Target, the ubiquitin-like protein NEDD8: MLIKVKTLTGKEIEIDIEPTDKVERIKERVEEKEGIPPQQQRLIYSGKQMNDEKTAADYKIQGGSVLHLVLALRGGREHQHPRNHLQAL

Starting binder, a nanobody: QWQLVESGGGLVQAGGSLRLSCTASGFPVRNYTTGWYRQTAGNEREWVAFIWSDGSTLYADSVKGRFTISRDNAKNTVYLQMNSLKPEDTAVYYCAAIREEGGKYYAYWGQGTPVTVSS

Modelled complex:
């Protein structure tokens, strides 16, 4: 079934998954399209952050469902410049 | 040059409310995804809420129903209304703006505003 993943910039990507696919597999499909390692991904559906060990069926995901992708921003050096704190993901 | 300045943090008793403000300069907040992260000592920053350019919103499960993100495009300001505060909401709250360049995501941060919720 085809689902959509909305990124932090509002871009929607389509991925093809099965109801039996675990969330960790969904994150791998997102990595194939976006280049973001699964460890940095947070997938949100129906207001809940999804657990890697559960399946798409466990969250009642259907064809045409929209997931949100937010990113774990690693703790790093906060740039001390007062005007521009930039962190690469 | 992009700049984000947070304000409105402080000490509040559990069950209380605070409103955080984030005033942006160098870019219009209406054109970019903005939001809030929070951080406790020794931990990575965790996302709290986002608002996209189209006005759609997203909340972390731990704050849903208690926090509301909004923006005022004329003031170039993003708000986080925090109600029914709990001690576990104690953190430094950071405003963020998200930009994609060259296939990579970047977060621009403010300085943070500390929030302490006492029991």
């Amino acid at each position: 079934m085809l689902i959509k993943v909305k990124t932090l910039t509002g871009k929607e990507i389509e991925i093809d998954i099965e109801p039996t696919d675990k969330v960790e597999r969904i994150k791998e499909r997102v990595e194939e399209k976006e280049g973001i390692p699964p460890q940095q991904q947070r997938l949100i559906y129906s207001g809940k952050q999804m657990n890697d060990e559960k399946t798409a069926a466990d969250y009642k995901i259907q064809g045409g469902s929209v997931l949100h992708l937010v990113l774990a921003l690693r703790g790093g050096r906060e740039h001390q410049h007062p005007r521009n704190h930039l962190q690469a993901l | 040059q992009w700049q984000l300045v947070e304000s409105g943090g402080g000490l509040v008793q559990a069950g209380g409310s605070l409103r955080l403000s984030c005033t942006a300069s160098g870019f219009p907040v209406r054109n970019y995804t903005t939001g809030w992260y929070r951080q406790t000592a020794g931990n990575e920053r965790e996302w709290v809420a986002f608002i996209w350019s189209d006005g759609s919103t997203l909340y972390a499960d731990s704050v849903k129903g208690r926090f509301t993100i909004s923006r005022d495009n004329a003031k170039n300001t993003v708000y986080l209304q925090m109600n029914s505060l709990k001690p576990e909401d104690t953190a430094v709250y950071y405003c963020a703006a998200i930009r994609e360049e060259g296939g990579k995501y970047y977060a621009y941060w403010g300085q943070g505003t500390p929030v302490t919720v006492s029991s």

The site centres on a hydrophobic patch formed by target L8, I44 and V70, bordered by K6 and H68. It extends to target T9, K11 and E34, and along the C-terminal stretch from L71 to L89. Below, target residues are marked as such; all others belong to the binder. Numbering runs sequentially along each chain, without an antibody scheme. All structures and binding outcomes here are computed predictions, not experimental findings.

## Variant 1

Problem: Is E100→K with Y108→F, both in CDR3, an improvement or a regression over the starting design?

Solution: A predicted improvement, and both changes are kept. E100 pairs with target K11 but sits near the like charge of target E34. K100 reverses this, forming a salt bridge with target E34, which may be the better partner. F108 moves from target L86 to H81 and N84 as the pose shifts. Neither change can take the credit alone.

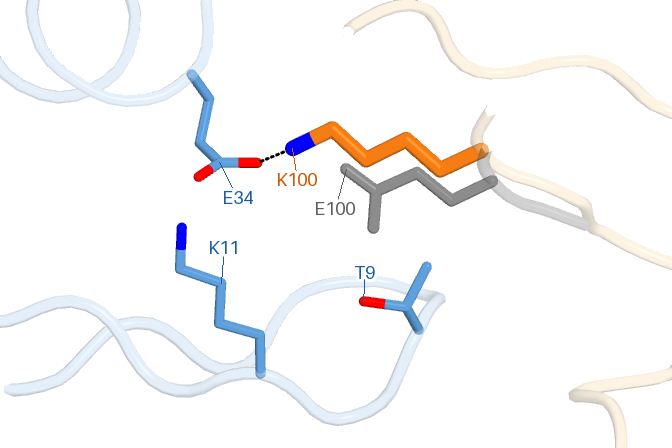
E100→K beside target T9, K11 and E34, with the old side chain gray, the new one orange and target residues blue. These views use one predicted model apiece and draw its polar contacts as dashes; a bond that most other predictions lack is treated as absent in the text.

## Variant 2

Problem: Does S56→D in CDR2 leave binding unchanged from the best design so far?

Solution: No, predicted binding goes down. A hydrogen bond to target K6 becomes a salt bridge, and D56 also bonds to target H68. However, the binder shifts, and T33 and W52 stop packing against target L8, which may outweigh the gain. S56 stays.

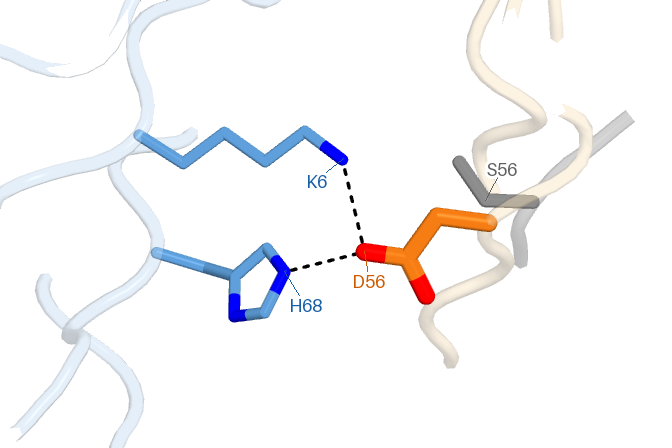
S56→D beside target K6 and H68.

## Variant 3

Problem: Before T33→L in CDR1 and I98→M in CDR3 go on the order sheet, does the pair hurt binding?

Solution: Yes, predicted binding suffers badly. Both original residues touch target L8, and T33 also hydrogen-bonds to its backbone. Leucine has no hydroxyl to make that bond, while M98 moves to target V70 and L71. Either change could be responsible, and both are dropped.

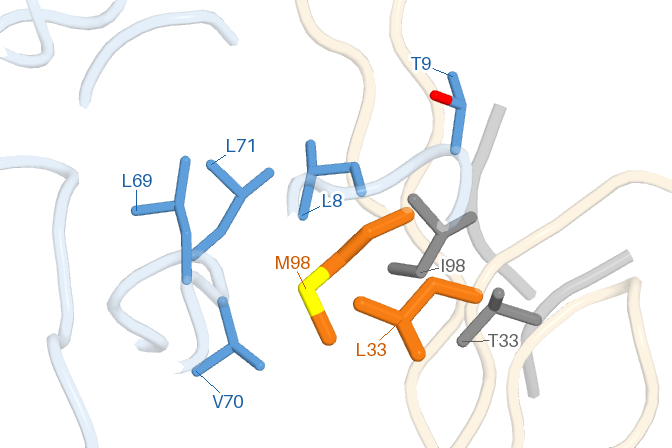
T33→L and I98→M near target L8, V70 and L71.

## Variant 4

Problem: How does W52→S in CDR2 compare in affinity with the best design so far?

Solution: It is predicted to fall far short. W52 lies against target K6, L8 and H68 and hydrogen-bonds to the backbone of target T7. Serine is probably too small to span that surface, though the variant gives no reliable pose to inspect.

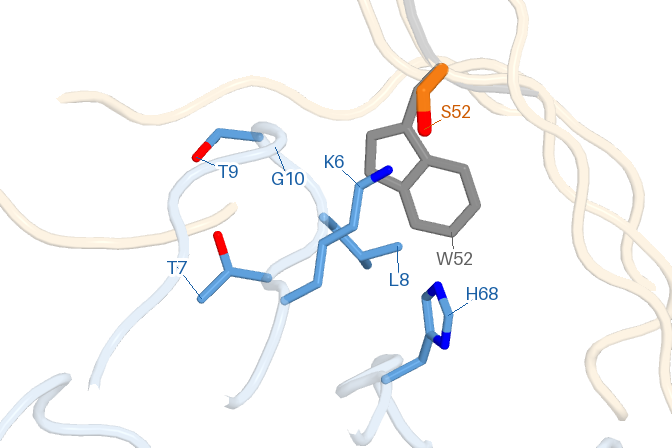
W52→S laid onto the earlier design's pose, near target K6, T7, L8 and H68.

## Variant 5

Problem: Judge G103→E in CDR3: does binding drop?

Solution: Yes, predicted binding drops. Glycine and glutamate both only graze target E34, so the local contacts do not explain it. Elsewhere, a shift in pose costs the hydrogen bonds from Y37 to target L71 and from W47 to target Q49.

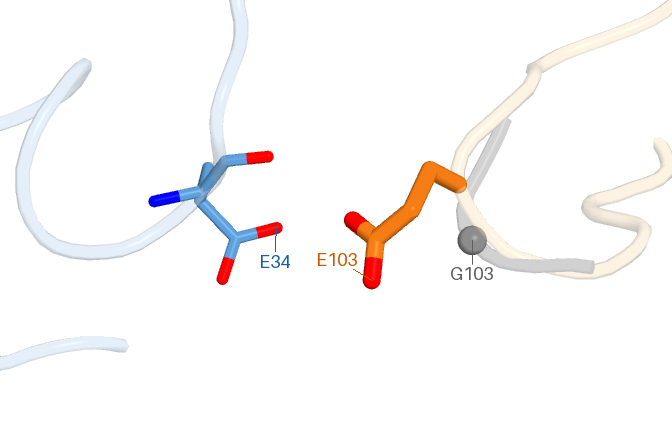
G103→E near target E34.

## Variant 6

Problem: Is I98→Q with F108→Y, both in CDR3, an improvement or a regression?

Solution: A large predicted regression, with no dependable pose. In the best design so far, I98 touches target L8, and F108 touches target H81 and N84. Since the starting design accommodates Y108, a polar glutamine beside target L8 is the likelier cause, but it is not tested alone.

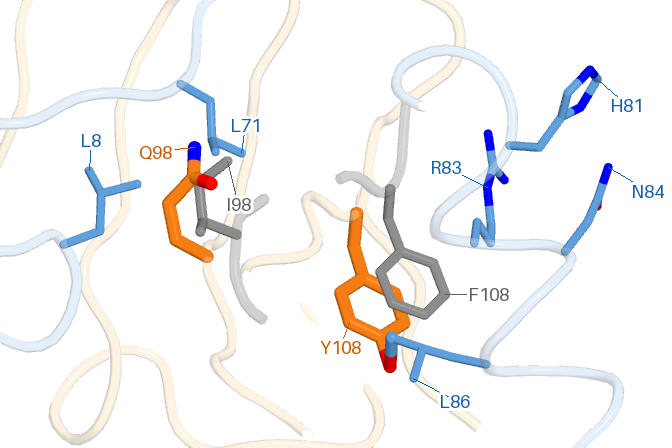
I98→Q and F108→Y with target L8, H81, N84 and L86.

## Variant 7

Problem: Does L58→F in CDR2 leave binding unchanged?

Solution: No, predicted binding falls steeply. L58 rests against target I44 and H68, whereas the phenylalanine variant cannot be placed with confidence. Both side chains are hydrophobic, which suggests that the ring is too bulky here.

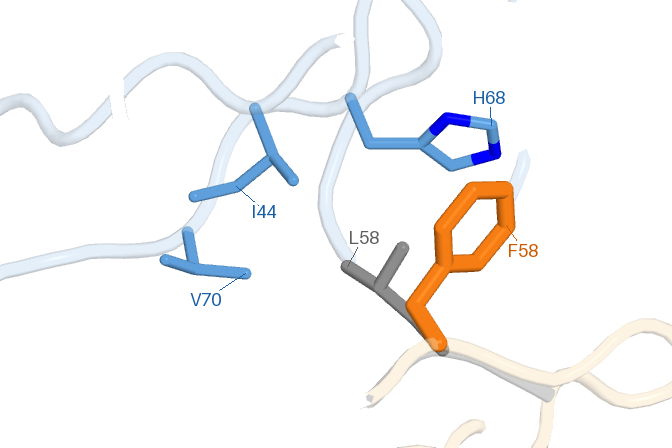
L58→F near target I44, H68 and V70.

## Variant 8

Problem: Before W52→M is ordered, does this CDR2 change hurt binding?

Solution: Yes, modelled binding suffers greatly. Methionine still touches target K6 and L8, but gives up target H68 and the hydrogen bond to the target T7 backbone. Hydrophobicity alone seems a poor substitute for tryptophan's broad ring and NH donor.

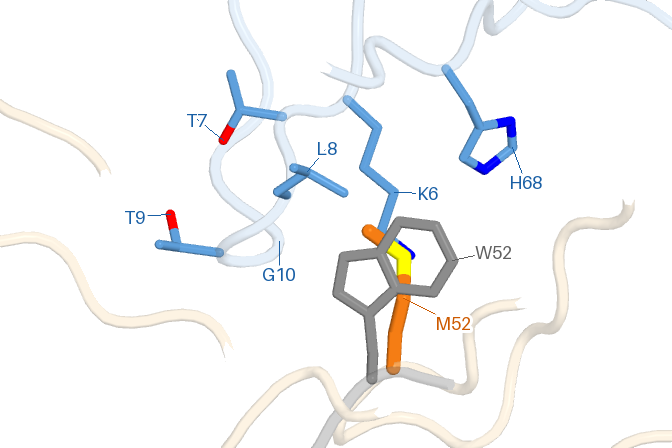
W52→M near target K6, T7, L8 and H68.

## Variant 9

Problem: How does Y105→R in CDR3 compare with the best design so far?

Solution: Its predicted affinity falls far short. Y105 hydrogen-bonds to target T7 and E34 while nestling among target L8, T9, I36 and L71. Arginine gains a salt bridge to target E34 and contact with target L89, but loses target T7, L8 and L71. A charge pair apparently cannot replace the ring in this largely nonpolar niche.

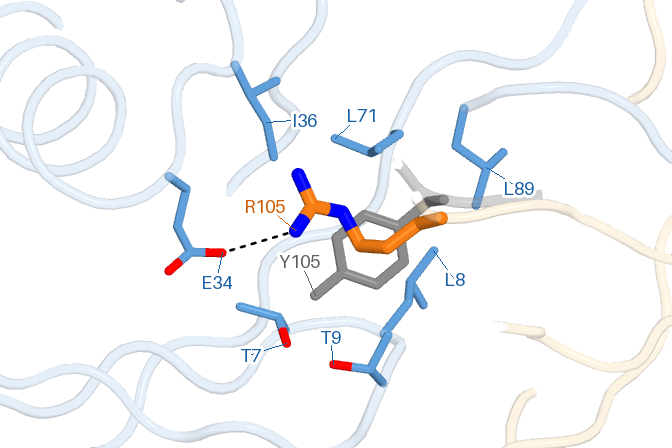
Y105→R among target T7, L8, E34, I36, L71 and L89.

## Variant 10

Problem: Judge F50→D in CDR2: does binding drop?

Solution: Yes, it is predicted to drop. F50 covers target L8 and V70, while aspartate only brushes the latter. The likely cost is exchanging hydrophobic cover for a charge that prefers water.

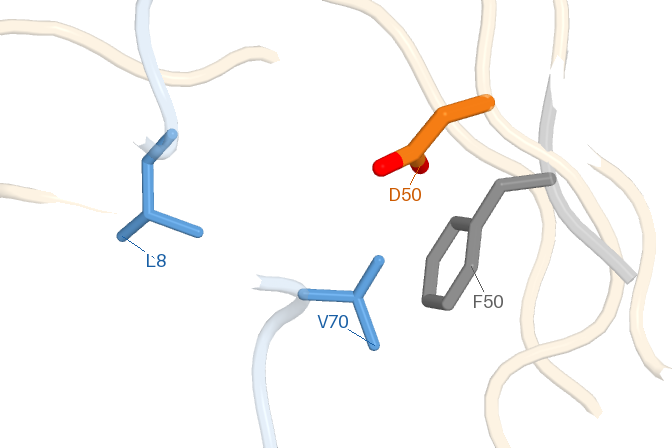
F50→D beside target L8 and V70.

## Variant 11

Problem: Is the CDR3 pair I98→S and Y105→L an improvement or a regression?

Solution: A large regression in predicted binding. S98 still touches target L8, though serine offers less nonpolar surface. L105 keeps target L8, I36 and L71, but loses target T9 and the hydrogen bonds to target T7 and E34. The two effects cannot be separated.

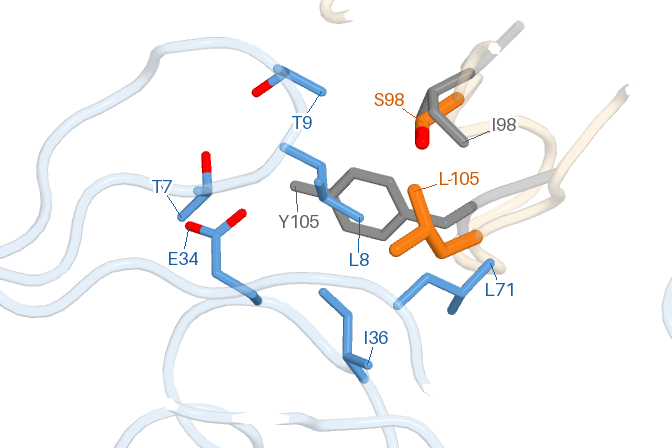
I98→S and Y105→L near target T7, L8, E34, I36 and L71.

## Variant 12

Problem: Does I98→L in CDR3 leave binding unchanged?

Solution: No, computed binding goes down. Both isomers touch target L8, but with leucine, K100 leaves target T9 and Y105 loses its hydrogen bond to target T7. Isoleucine's branching may help position the rest of the loop.

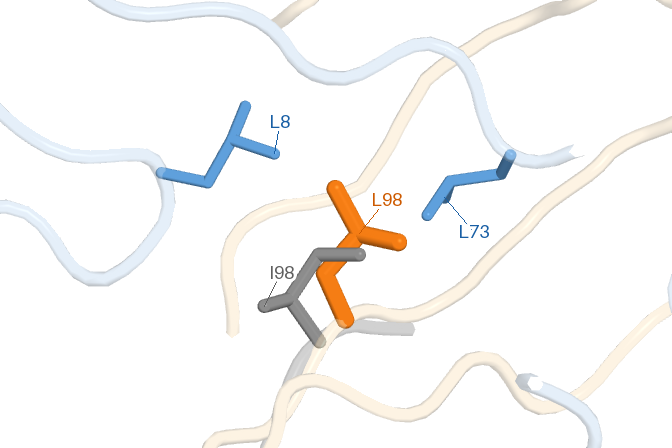
I98→L near target L8 and L73.

## Variant 13

Problem: Before L58→D goes on the order sheet, does this CDR2 change hurt binding?

Solution: Yes, predicted binding suffers severely. Aspartate keeps leucine's contacts with target I44 and H68 and adds a hydrogen bond to the histidine. That probably fails to repay the cost of a charge against target I44. The pose also shifts, and T33 and F50 lose their packing with target L8.

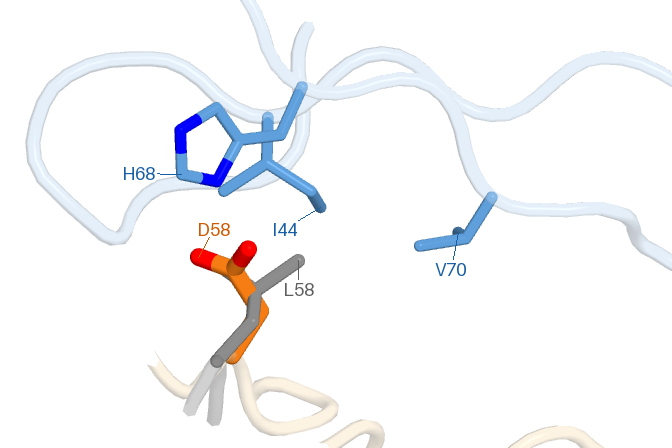
L58→D near target I44, H68 and V70.

## Variant 14

Problem: How does the affinity of K100→G in CDR3 compare with that of the best design so far?

Solution: It is expected to be far lower. Glycine relieves the like-charge approach to target K11, but loses the salt bridge to target E34 and most contact with target T9. It may also loosen the loop, since E101 and Y106 both let go of target H81.

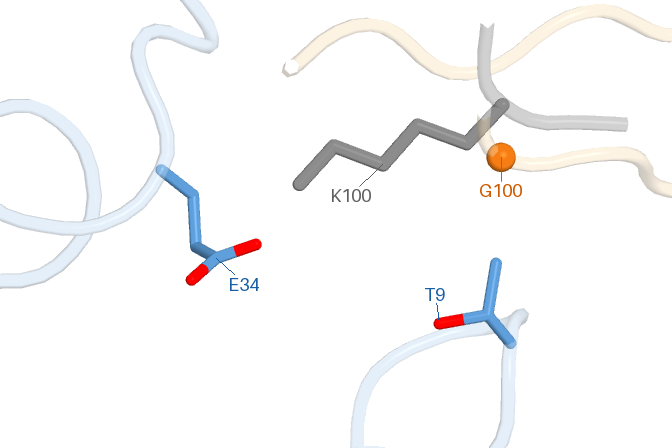
K100→G near target T9 and E34.

## Variant 15

Problem: Judge L58→V in CDR2: does binding drop?

Solution: No, predicted binding climbs, and V58 is carried forward. Like leucine, valine touches target I44 and H68. The binder resettles: K64 gains a hydrogen bond to the target G47 backbone, Y105 gains a backbone bond with target L89, and S56 switches from target K6 to H68. Although W52 loses its packing with target L8, a smaller nonpolar residue at 58 seems to allow a better overall fit.

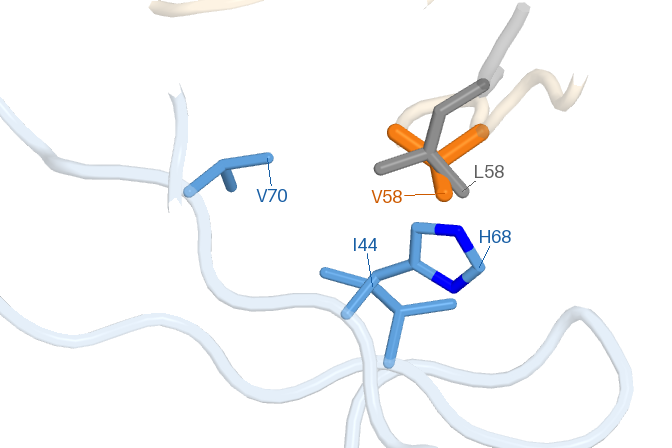
L58→V near target I44, H68 and V70.

## Variant 16

Problem: Is W52→G in CDR2 with E101→M in CDR3 an improvement or a regression?

Solution: A large predicted regression, and no trustworthy pose emerges. In the best design so far, W52 touches target K6, H68 and V70 and bonds to the target T7 backbone, while E101 has no steady partner. Variants 4 and 8 suggest that losing the tryptophan is explanation enough; the effect of M101 is unknown.

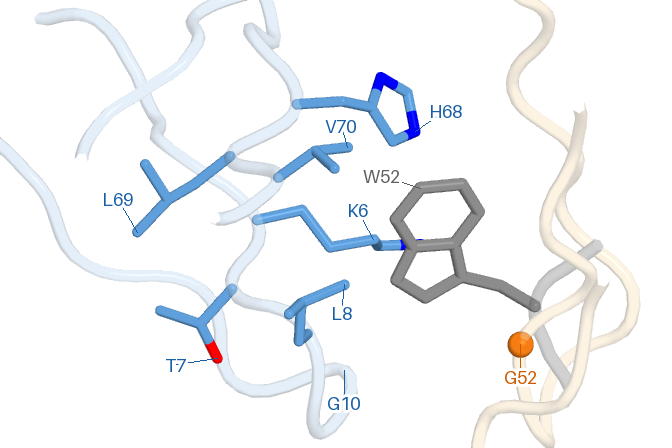
W52→G near target K6, T7, H68 and V70.

## Variant 17

Problem: Does S56→D in CDR2 leave binding unchanged in the design carrying V58?

Solution: No, predicted binding goes up, and D56 is kept. It retains serine's hydrogen bond to target H68 and adds a salt bridge to target K6, while W52 regains target L8. Aspartate makes the same two contacts in variant 2, where packing against target L8 is lost. The backgrounds differ only at 58, so valine may let the salt bridge form without disturbing that packing.

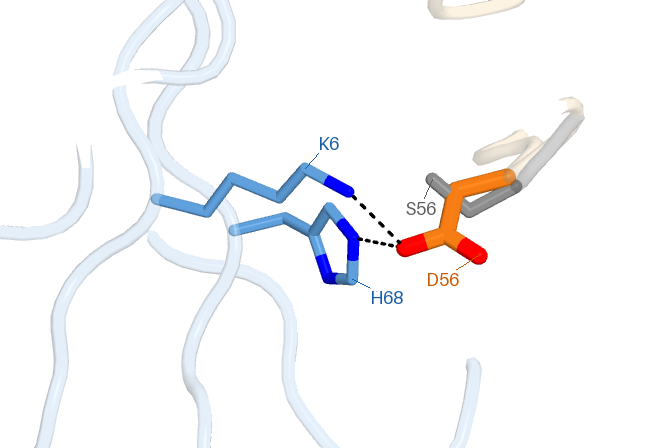
S56→D beside target K6 and H68.

## Variant 18

Problem: Before A107→L is ordered, does this CDR3 change hurt binding?

Solution: Yes, predicted binding suffers, so A107 stays. Leucine keeps the backbone hydrogen bond with target Q87 and trades target L89 for L71 and L73. Meanwhile T33, F50 and W52 all lose packing with target L8, suggesting that the extra bulk eases the binder off the central patch.

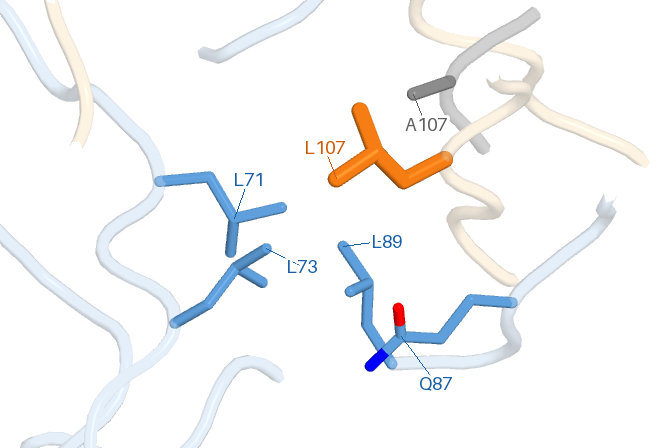
A107→L near target L71, L73, Q87 and L89.

## The best design overall

Variant 17 carries S56→D, L58→V, E100→K and Y108→F, and is predicted to bind far better than the starting design, with a confidently modelled interface.

Its sequence: QWQLVESGGGLVQAGGSLRLSCTASGFPVRNYTTGWYRQTAGNEREWVAFIWSDGDTVYADSVKGRFTISRDNAKNTVYLQMNSLKPEDTAVYYCAAIRKEGGKYYAFWGQGTPVTVSS

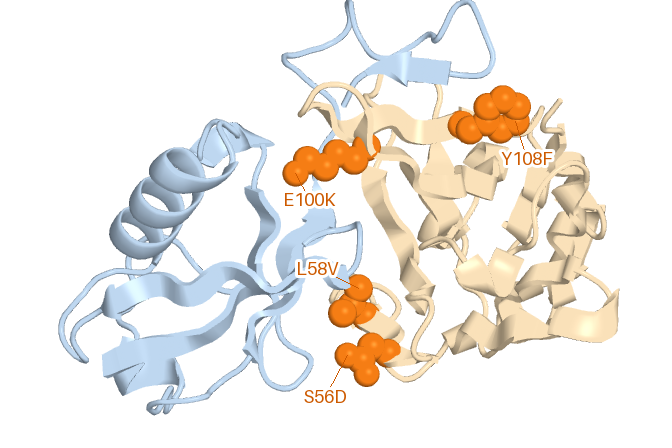
The final complex, with the target pale blue, the binder pale orange and the side chains that differ from the start as orange spheres.

## What this target wants

The predictions favor close cover of target L8 by the binder's T33, F50, W52, I98 and Y105. Aromatic rings are preferred at 50, 52 and 105, the last two combining packing with hydrogen bonds, and isoleucine is preferred even to leucine at 98. Against target I44 and H68, position 58 does best with compact, nonpolar valine.

Around that patch, the favored design pairs charges: D54 and D56 with target K6, and K100 with target E34. D56 helps alongside V58 but hurts alongside L58. The backbones of Y105, A107 and W109 hydrogen-bond along the target's C-terminal stretch, where alanine suits 107 better than leucine.

The predictions argue against replacing W52 or Y105, putting aspartate at 50 or 58, adding bulk at 58 or 107, and introducing glycine at 100 or glutamate at 103. They also suggest that a new polar contact is seldom worth disturbing the hydrophobic centre.